Side-chain choices for a nanobody against prohead protease

A phenylalanine sits on a helix of a Clostridiaceae prohead protease, an aromatic ring among charged neighbours. An arginine and a lysine precede it, aspartates follow it, and nearby loops and strands complete the site for our nanobody.

The target sequence: MTRKEIFDIVDPIYPCYAIGEHEGECVDPYIVLKFDNQVQSMNNANCGWQFVHVFLYAPLGDITVLDEMLDKAQKPLNEKLEFTGDITPEIIENEKKAYFRRLKYKIPKEVI

The starting nanobody: DVQLVESGGGLVQAGGSLRLSCAASGFSISDENMYWGRQAPGKGREWVSGIYYETGTTAYASSVKGRFTISRDNAKNTLYLQMNNLKPEDTALYYCARFVGDDIGFYKYWGQGTQVTVSS

Predicted complex (target, then binder):
């Protein structure tokens, strides 16, 4: 599964950015994607997986916007990717003036 | 070669309307998510609107929702932004963009931009 295909899952729902691409404060809800590579456990040396971090940002003032983002983003992501169960608490990002949460997903990646 | 050429910018009175065009070449806009962004003087680039190729879904920044309309003409390979009820705060350099991704990274490819100036 390509980075473009993953991006296309959430890009129609909320404006989607790479790490460092969003400028200024959070005025509207947006998503940041981050891709990390990791090898799966030693139990299967021919298999690994890629982590996909989905950061949800919502403007300060109405926390229910963040709850709405979570609902809208998780369904299509869960259909295509494996949720790791790793989700942050709600955090205030002072520089962005936003609430945020991060979801962690994984996809299989063949290790050659 | 991939090119995005924006046009239709200009000086317009507050409350007026303007239609921007983005002529694309080197790829088909029917196969790509396409965007409008803008950059006001001394500010960072801001996403304005998007159109998503699989569904034809459109989305807008809250600052322009209800006033701006994104559309496309696939036969002309051209993206449009209809801007109504323009305000001085809409003054910016307007860009169209496409998504570009590979195995190493991803980014939006931006055109040169067209200037929109809204006088009070």
């Amino acid at each position: 599964m390509t980075r473009k295909e993953i991006f296309d899952i959430v890009d129609p729902i909320y404006p989607c950015y790479a790490i460092g691409e969003h400028e200024g404060e959070c005025v509207d809800p947006y998503i940041v994607l981050k891709f990390d590579n990791q090898v799966q456990s030693m139990n299967n040396a021919n298999c690994g997986w890629q982590f996909v971090h989905v950061f949800l940002y919502a403007p300060l003032g109405d926390i229910t916007v963040l709850d709405e983002m979570l609902d809208k983003a998780q369904k299509p992501l869960n259909e295509k990717l494996e949720f790791t169960g790793d989700i942050t608490p709600e955090i205030i990002e002072n520089e962005k003036k936003a609430y945020f949460r991060r979801l962690k997903y994984k996809i299989p990646k063949e290790v050659i | 070669d991939v090119q995005l050429v924006e046009s239709g910018g200009g000086l317009v009175q507050a409350g007026g309307s303007l239609r921007l065009s983005c002529a694309a070449s080197g790829f088909s806009i029917s196969d790509e998510n396409m965007y409008w962004g803008r950059q006001a003087p001394g500010k960072g680039r801001e996403w304005v609107s998007g159109i998503y190729y699989e569904t034809g879904t459109t989305a807008y920044a809250s600052s322009v929702k209800g006033r701006f309309t994104i559309s496309r003409d696939n036969a002309k390979n051209t993206l449009y932004l209809q801007m109504n009820n323009l305000k001085p705060e809409d003054t910016a350099l307007y860009y169209c963009a496409r998504f570009v991704g590979d195995d190493i990274g991803f980014y939006k490819y931006w055109g040169q931009g067209t200037q929109v100036t809204v006088s009070s």

Each chain is numbered sequentially, without an antibody scheme. Nothing here is measured: the structures are predicted, and every outcome comes from comparing their computed interface scores.

At the start, the binder's Phe99 and Phe106 lie against that phenylalanine, target Phe7, while binder Asn33, Tyr35 and Tyr52 gather around target Asp11. Each design is made from the best so far, called the template, and compared with it. Edits always refer to the binder.

Gly101Val, in CDR3, is predicted to bind better. Glycine makes no lasting contact, whereas valine rests against target Arg3 and Lys4, probably using the hydrocarbon stems of these charged side chains. This design becomes the template.

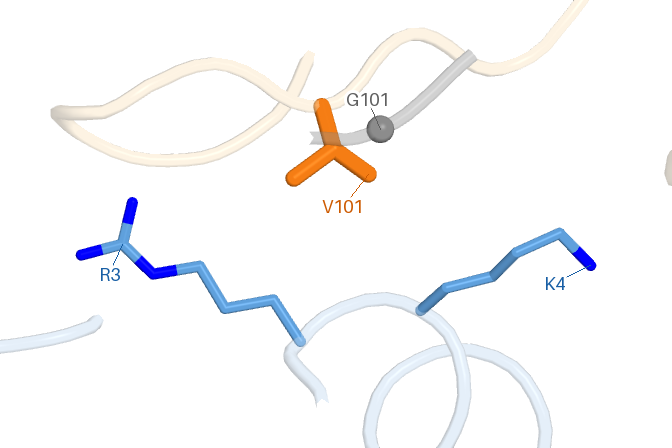
Gly101Val beside target Arg3 and Lys4, with the old side chain gray, the new one orange and target residues blue. These views use one predicted model apiece and draw its polar contacts as dashes; the text counts only contacts that most of the models share.

Asn33Gln, in CDR1, is far inferior by the score. Asparagine hydrogen-bonds to target Asp8 and Asp11, but with glutamine the nanobody cannot be placed reliably. Both carry an amide, so the extra methylene may push it out of register.

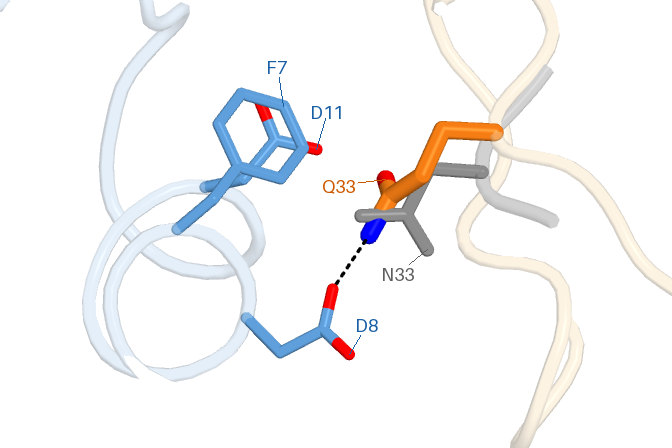
Asn33Gln with target Phe7, Asp8 and Asp11.

With Asn33Tyr, predicted binding is much worse and the docking is again uncertain. A bulky ring presumably cannot reproduce the short amide's bonds to the target aspartates. The template keeps Asn33.

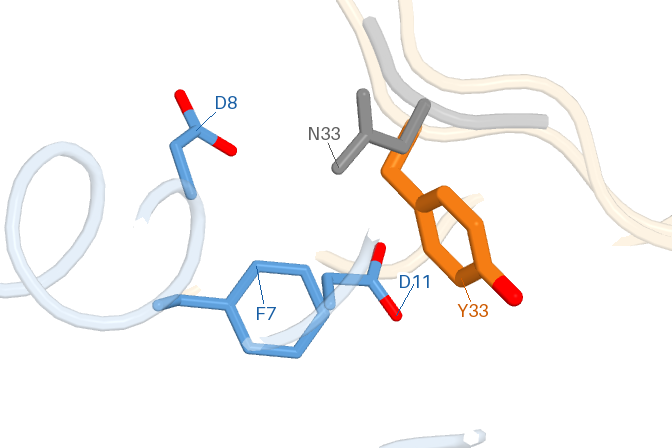
Asn33Tyr laid onto the template's pose, near target Phe7, Asp8 and Asp11.

Combining Asn33Asp, Tyr52Arg in CDR2 and Lys108Arg in CDR3 gives a far inferior score. In the template, Tyr52 touches target Pro12, and Lys108 bonds to target Glu21 and the Cys16 backbone; the variant has no trustworthy arrangement to compare. Asp33 could repel the target aspartates, but no single edit can be blamed, and none is kept.

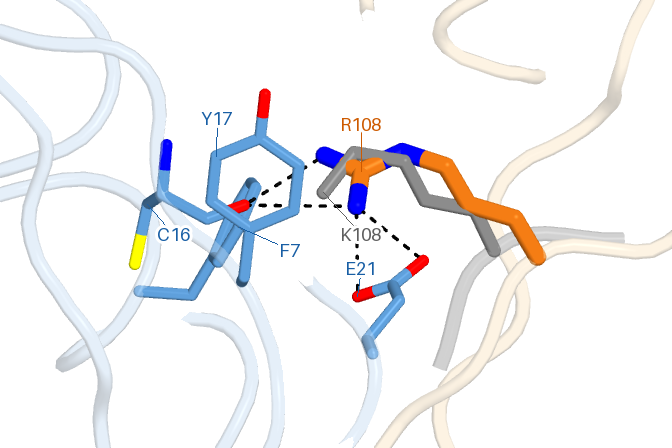
Lys108Arg with target Phe7, Cys16, Tyr17 and Glu21.

Phe106Met, in CDR3, is predicted to bind worse. Methionine meets the same hydrophobic patch of target Phe7, Ala18, Leu33 and Phe35, and binder Phe99 even gains contact with target Tyr17. The contacts alone do not explain the drop, though a flexible chain may fill the patch less well than a flat ring. The edit is set aside.

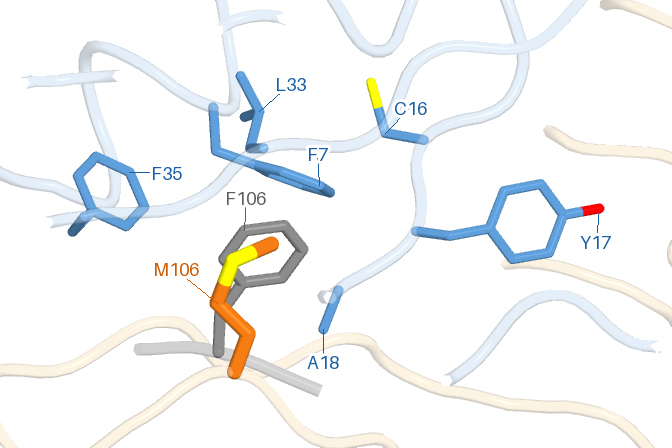
Phe106Met among target Phe7, Cys16, Tyr17, Ala18, Leu33 and Phe35.

The CDR3 edits Val101Asp, Ile104Asp and Phe106Trp together are superior by the score. Asp101 gives up valine's contact with target Lys4 but stays against Arg3 and forms a salt bridge with it. Ile104 only grazes that arginine, and Asp104 has no regular partner. Trp106 covers the hydrophobic patch and reaches target Tyr17. This design cannot apportion the credit, and all three edits enter the template.

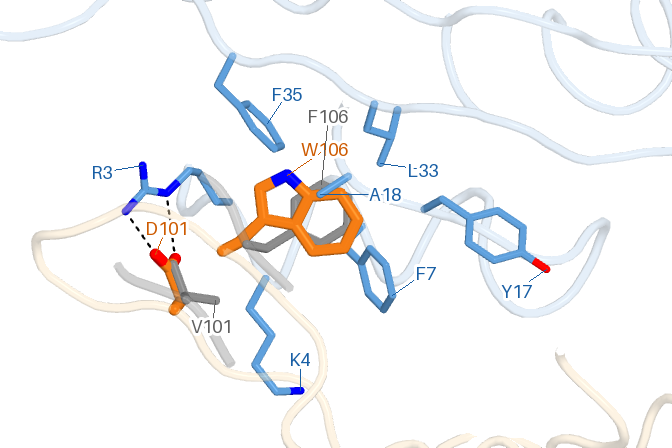
Phe106Trp and Val101Asp with target Arg3, Lys4, Phe7, Tyr17, Ala18, Leu33 and Phe35.

Phe99Glu, also in CDR3, makes predicted binding much worse. The template's ring lies against target Lys4 and Phe7, while the variant finds no dependable binding mode. A carboxylate is probably costly to bury beside Phe7, and Phe99 stays.

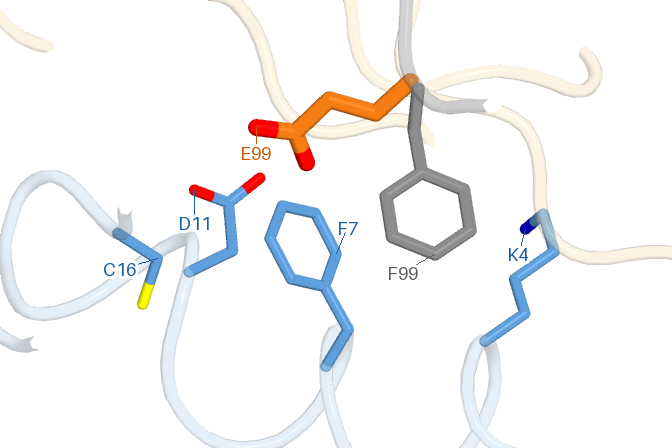
Phe99Glu laid onto the template's pose, near target Lys4, Phe7, Asp11 and Cys16.

The CDR2 edit Glu54Leu is predicted to bind better. Glutamate has no stable contact, whereas leucine settles against target Asp8, as does the neighbouring binder Tyr53. Added packing and the removal of a negative charge near an acidic stretch of helix may both help. Leu54 is carried forward.

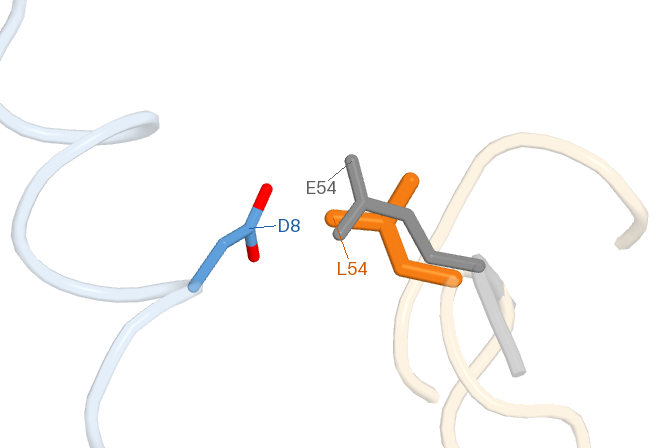
Glu54Leu beside target Asp8.

Phe99Arg leaves the score about level. Arginine loses target Lys4, still leans on Phe7, and takes over the bonds to Glu21 and the Cys16 backbone from binder Lys108. Meanwhile binder Trp106 exchanges target Tyr17 for Arg3. The gains and losses seem to cancel, and the template is unchanged.

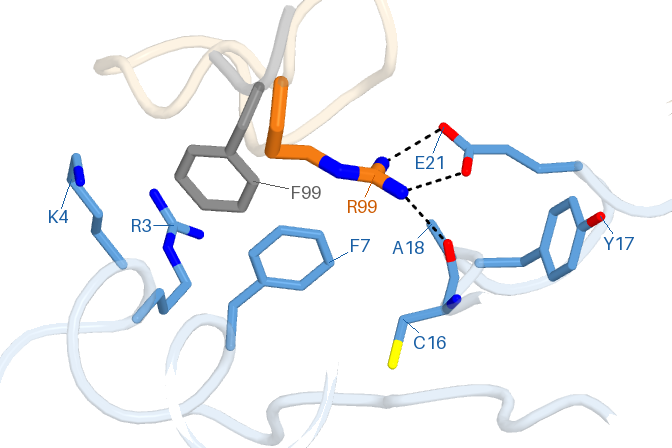
Phe99Arg with target Arg3, Lys4, Phe7, Cys16, Tyr17, Ala18 and Glu21.

For Thr55Ser, in CDR2, predicted binding is about the same. Threonine merely brushes target Pro12 and serine has no consistent contact, so the methyl group appears to matter little. Thr55 remains.

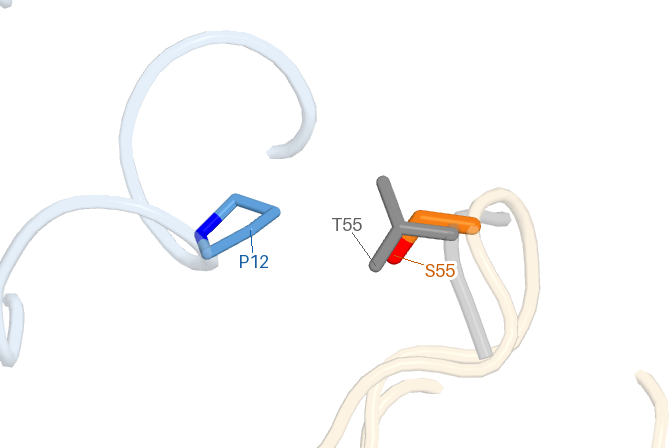
Thr55Ser beside target Pro12.

A design carrying Tyr53Arg, Phe99Glu and Asp101Leu is far inferior by the score. It replaces a tyrosine hydrogen-bonded to target Lys4 and Asp8, a ring on Phe7 and the charge partner of Arg3, and its position on the target is uncertain. Phe99Glu is very damaging alone and could suffice, so we learn little about the other two. All are dropped.

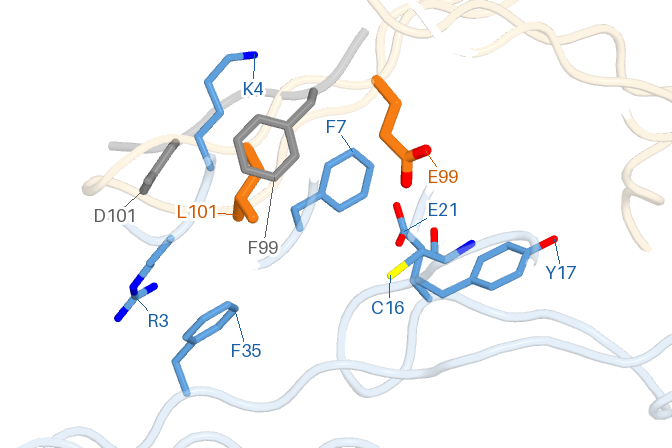
Phe99Glu and Asp101Leu with target Arg3, Lys4, Phe7, Cys16, Tyr17, Glu21 and Phe35.

Trp106Phe, a return to the starting residue, is predicted to bind better. Phenylalanine touches the same target residues, including Tyr17, though tryptophan's hydrogen bond to the Leu33 backbone is gone. Elsewhere, binder Lys108 gains a backbone hydrogen bond to target Glu21, and binder Tyr35 loses touch with target Phe7. The smaller ring may simply fit more comfortably. This suggests that the earlier triple edit owes its gain to Asp101, Asp104 or both. The template now combines them with Leu54 and Phe106.

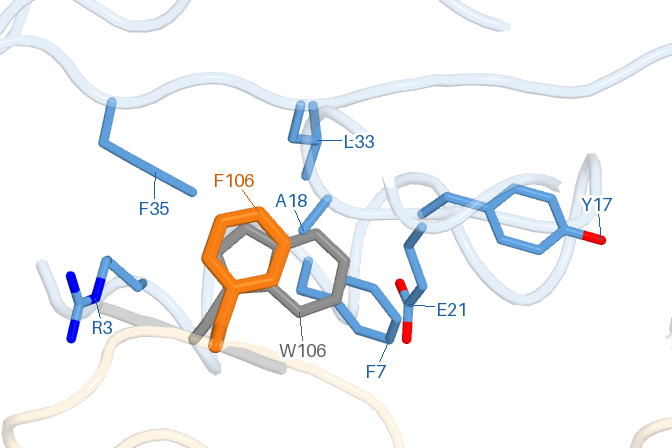
Trp106Phe among target Arg3, Phe7, Tyr17, Ala18, Glu21, Leu33 and Phe35.

By the score, Phe99Ala is far inferior. Alanine still touches target Phe7 but no longer reaches Lys4, and a methyl group presumably buries much less surface than a ring. The template stands.

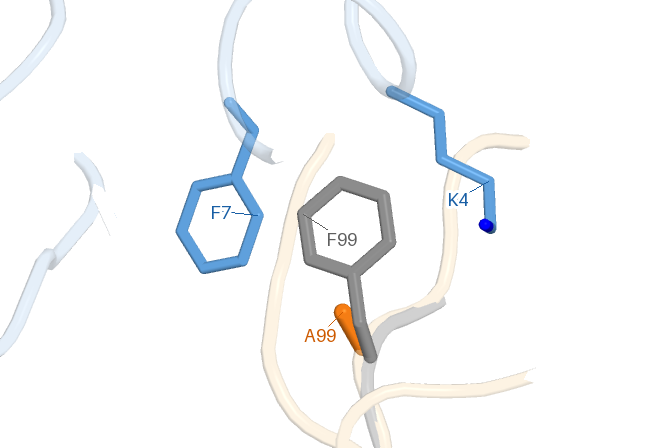
Phe99Ala beside target Lys4 and Phe7.

Phe99Leu is predicted to bind worse. Leucine retains contact with target Lys4 and Phe7, and binder Asp101 and Phe106 gain contacts at the start of that helix. However, binder Tyr53 loses its hydrogen bonds to target Lys4 and Asp8, and binder Leu54 leaves Asp8. The changed shape may shift CDR2 away from the helix. Phe99 is retained.

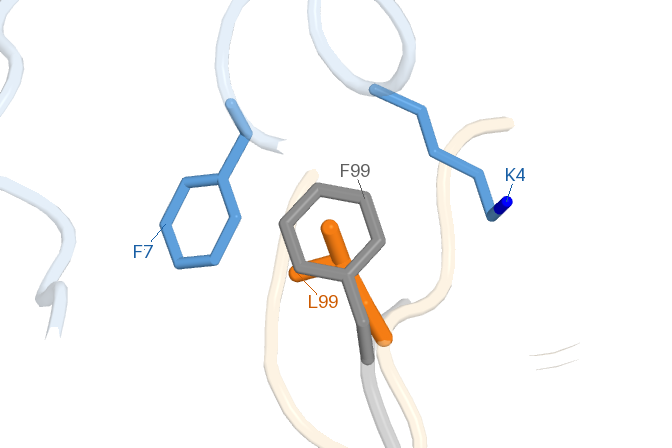
Phe99Leu beside target Lys4 and Phe7.

With Tyr35Phe, in CDR1, the design is predicted to bind much worse. Tyrosine both rests on target Asp11 and hydrogen-bonds to it; without the hydroxyl, no convincing complex emerges. Since only an oxygen is removed, that bond is probably an anchor, and Tyr35 stays.

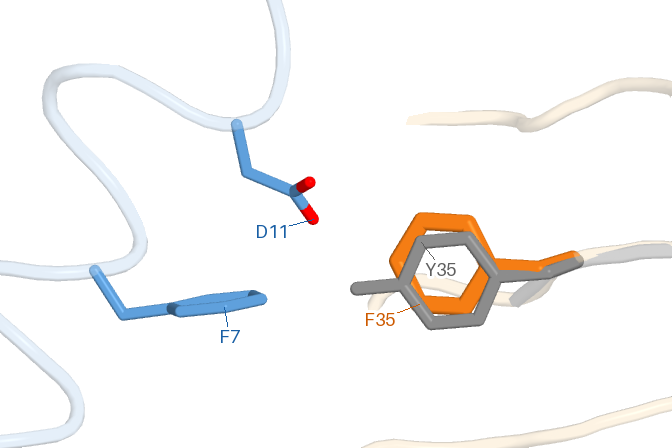
Tyr35Phe laid onto the template's pose, near target Phe7 and Asp11.

Asp31Asn in CDR1, joined by Tyr53Phe and Leu54Phe, is inferior by the score. Position 31 hardly reaches target Lys4 either way, Phe54 keeps the contact with target Asp8, and binder Tyr52 gains a bond to the backbone of target Asp11. Phe53, however, loses the tyrosine's hold on Lys4 and Asp8. That is a plausible cause, though it is not tested alone. The edits are discarded.

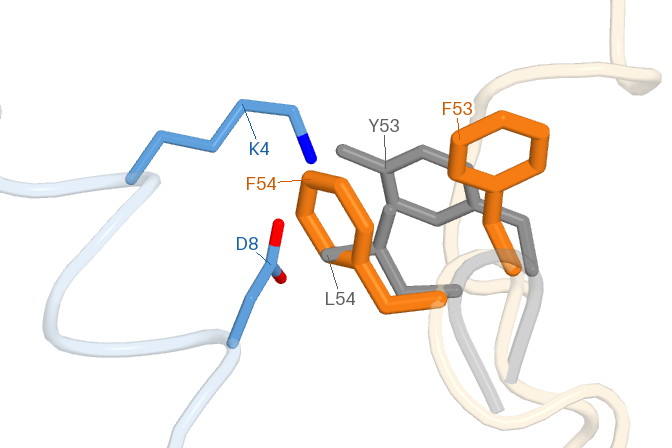
Tyr53Phe and Leu54Phe with target Lys4 and Asp8.

Together, Tyr52Ile, Tyr53Lys and Asp101Gln give much worse predicted binding. The original residues span the target helix, with Tyr52 at Asp11 and Pro12, Tyr53 at Lys4 and Asp8, and Asp101 at Arg3. The new complex is too uncertain to show which change matters most, and the template is kept.

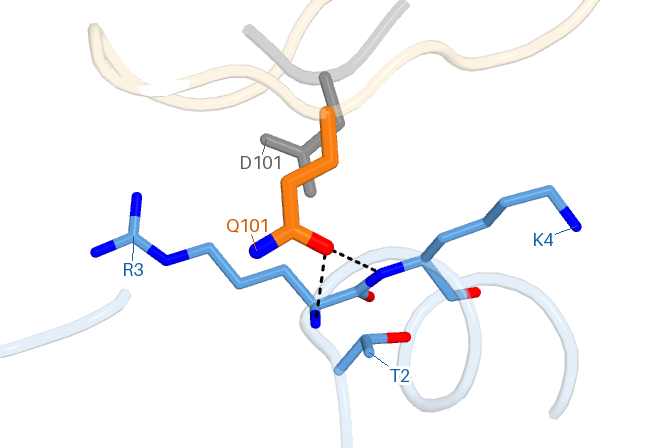
Asp101Gln with target Thr2, Arg3 and Lys4.

Lys108Arg on its own scores about the same as the template. Arginine preserves the salt bridge to target Glu21 and the bond to the Cys16 backbone. Binder Trp47 and Phe99 gain packing, but CDR2 loses contacts with target Lys4 and Asp8, and binder Arg98 approaches the like charge of Lys4. The edit is not adopted, but its neutrality points to Asn33Asp or Tyr52Arg as the trouble in the earlier combination.

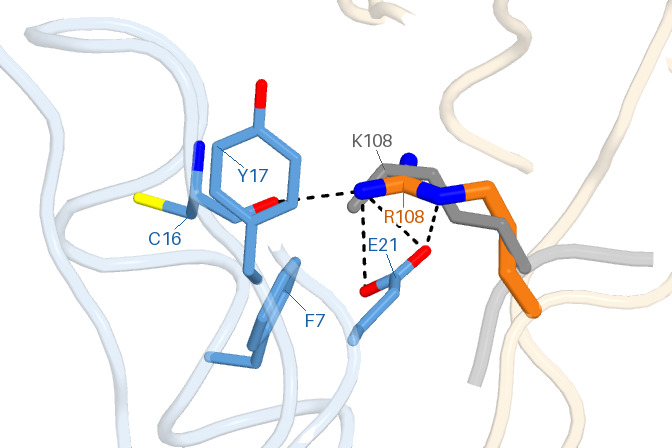
Lys108Arg with target Phe7, Cys16, Tyr17 and Glu21.

The best design overall is the template produced by Trp106Phe. It differs from the start by Glu54Leu, Gly101Asp and Ile104Asp, has a confidently modelled interface, and is predicted to bind far better.

Its sequence: DVQLVESGGGLVQAGGSLRLSCAASGFSISDENMYWGRQAPGKGREWVSGIYYLTGTTAYASSVKGRFTISRDNAKNTLYLQMNNLKPEDTALYYCARFVDDDDGFYKYWGQGTQVTVSS

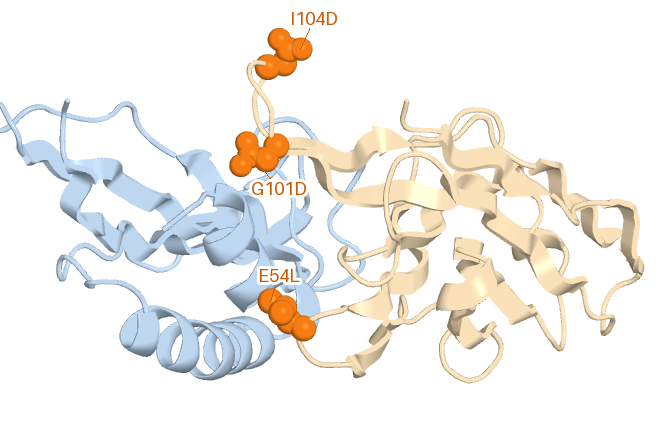
The whole final complex, with the target pale blue, the binder pale orange and the side chains that differ from the start as orange spheres.

Against this target, the predictions favor a binder with precise hydrogen bonding beside a hydrophobic centre. Target Asp8 and Asp11 are best met by the short amide of Asn33 and the hydroxyl of Tyr35, with Leu54 and probably Tyr53 in support. Around target Phe7, phenylalanine suits binder position 106 better than methionine or tryptophan, and position 99 needs a large side chain, either phenylalanine or arginine. At the edges, complementary charges appear useful: Asp101 for target Arg3, and lysine or arginine at 108 for target Glu21. The predictions argue against enlarging Asn33, removing the Tyr35 hydroxyl, shrinking Phe99, or placing glutamate at 54 or 99.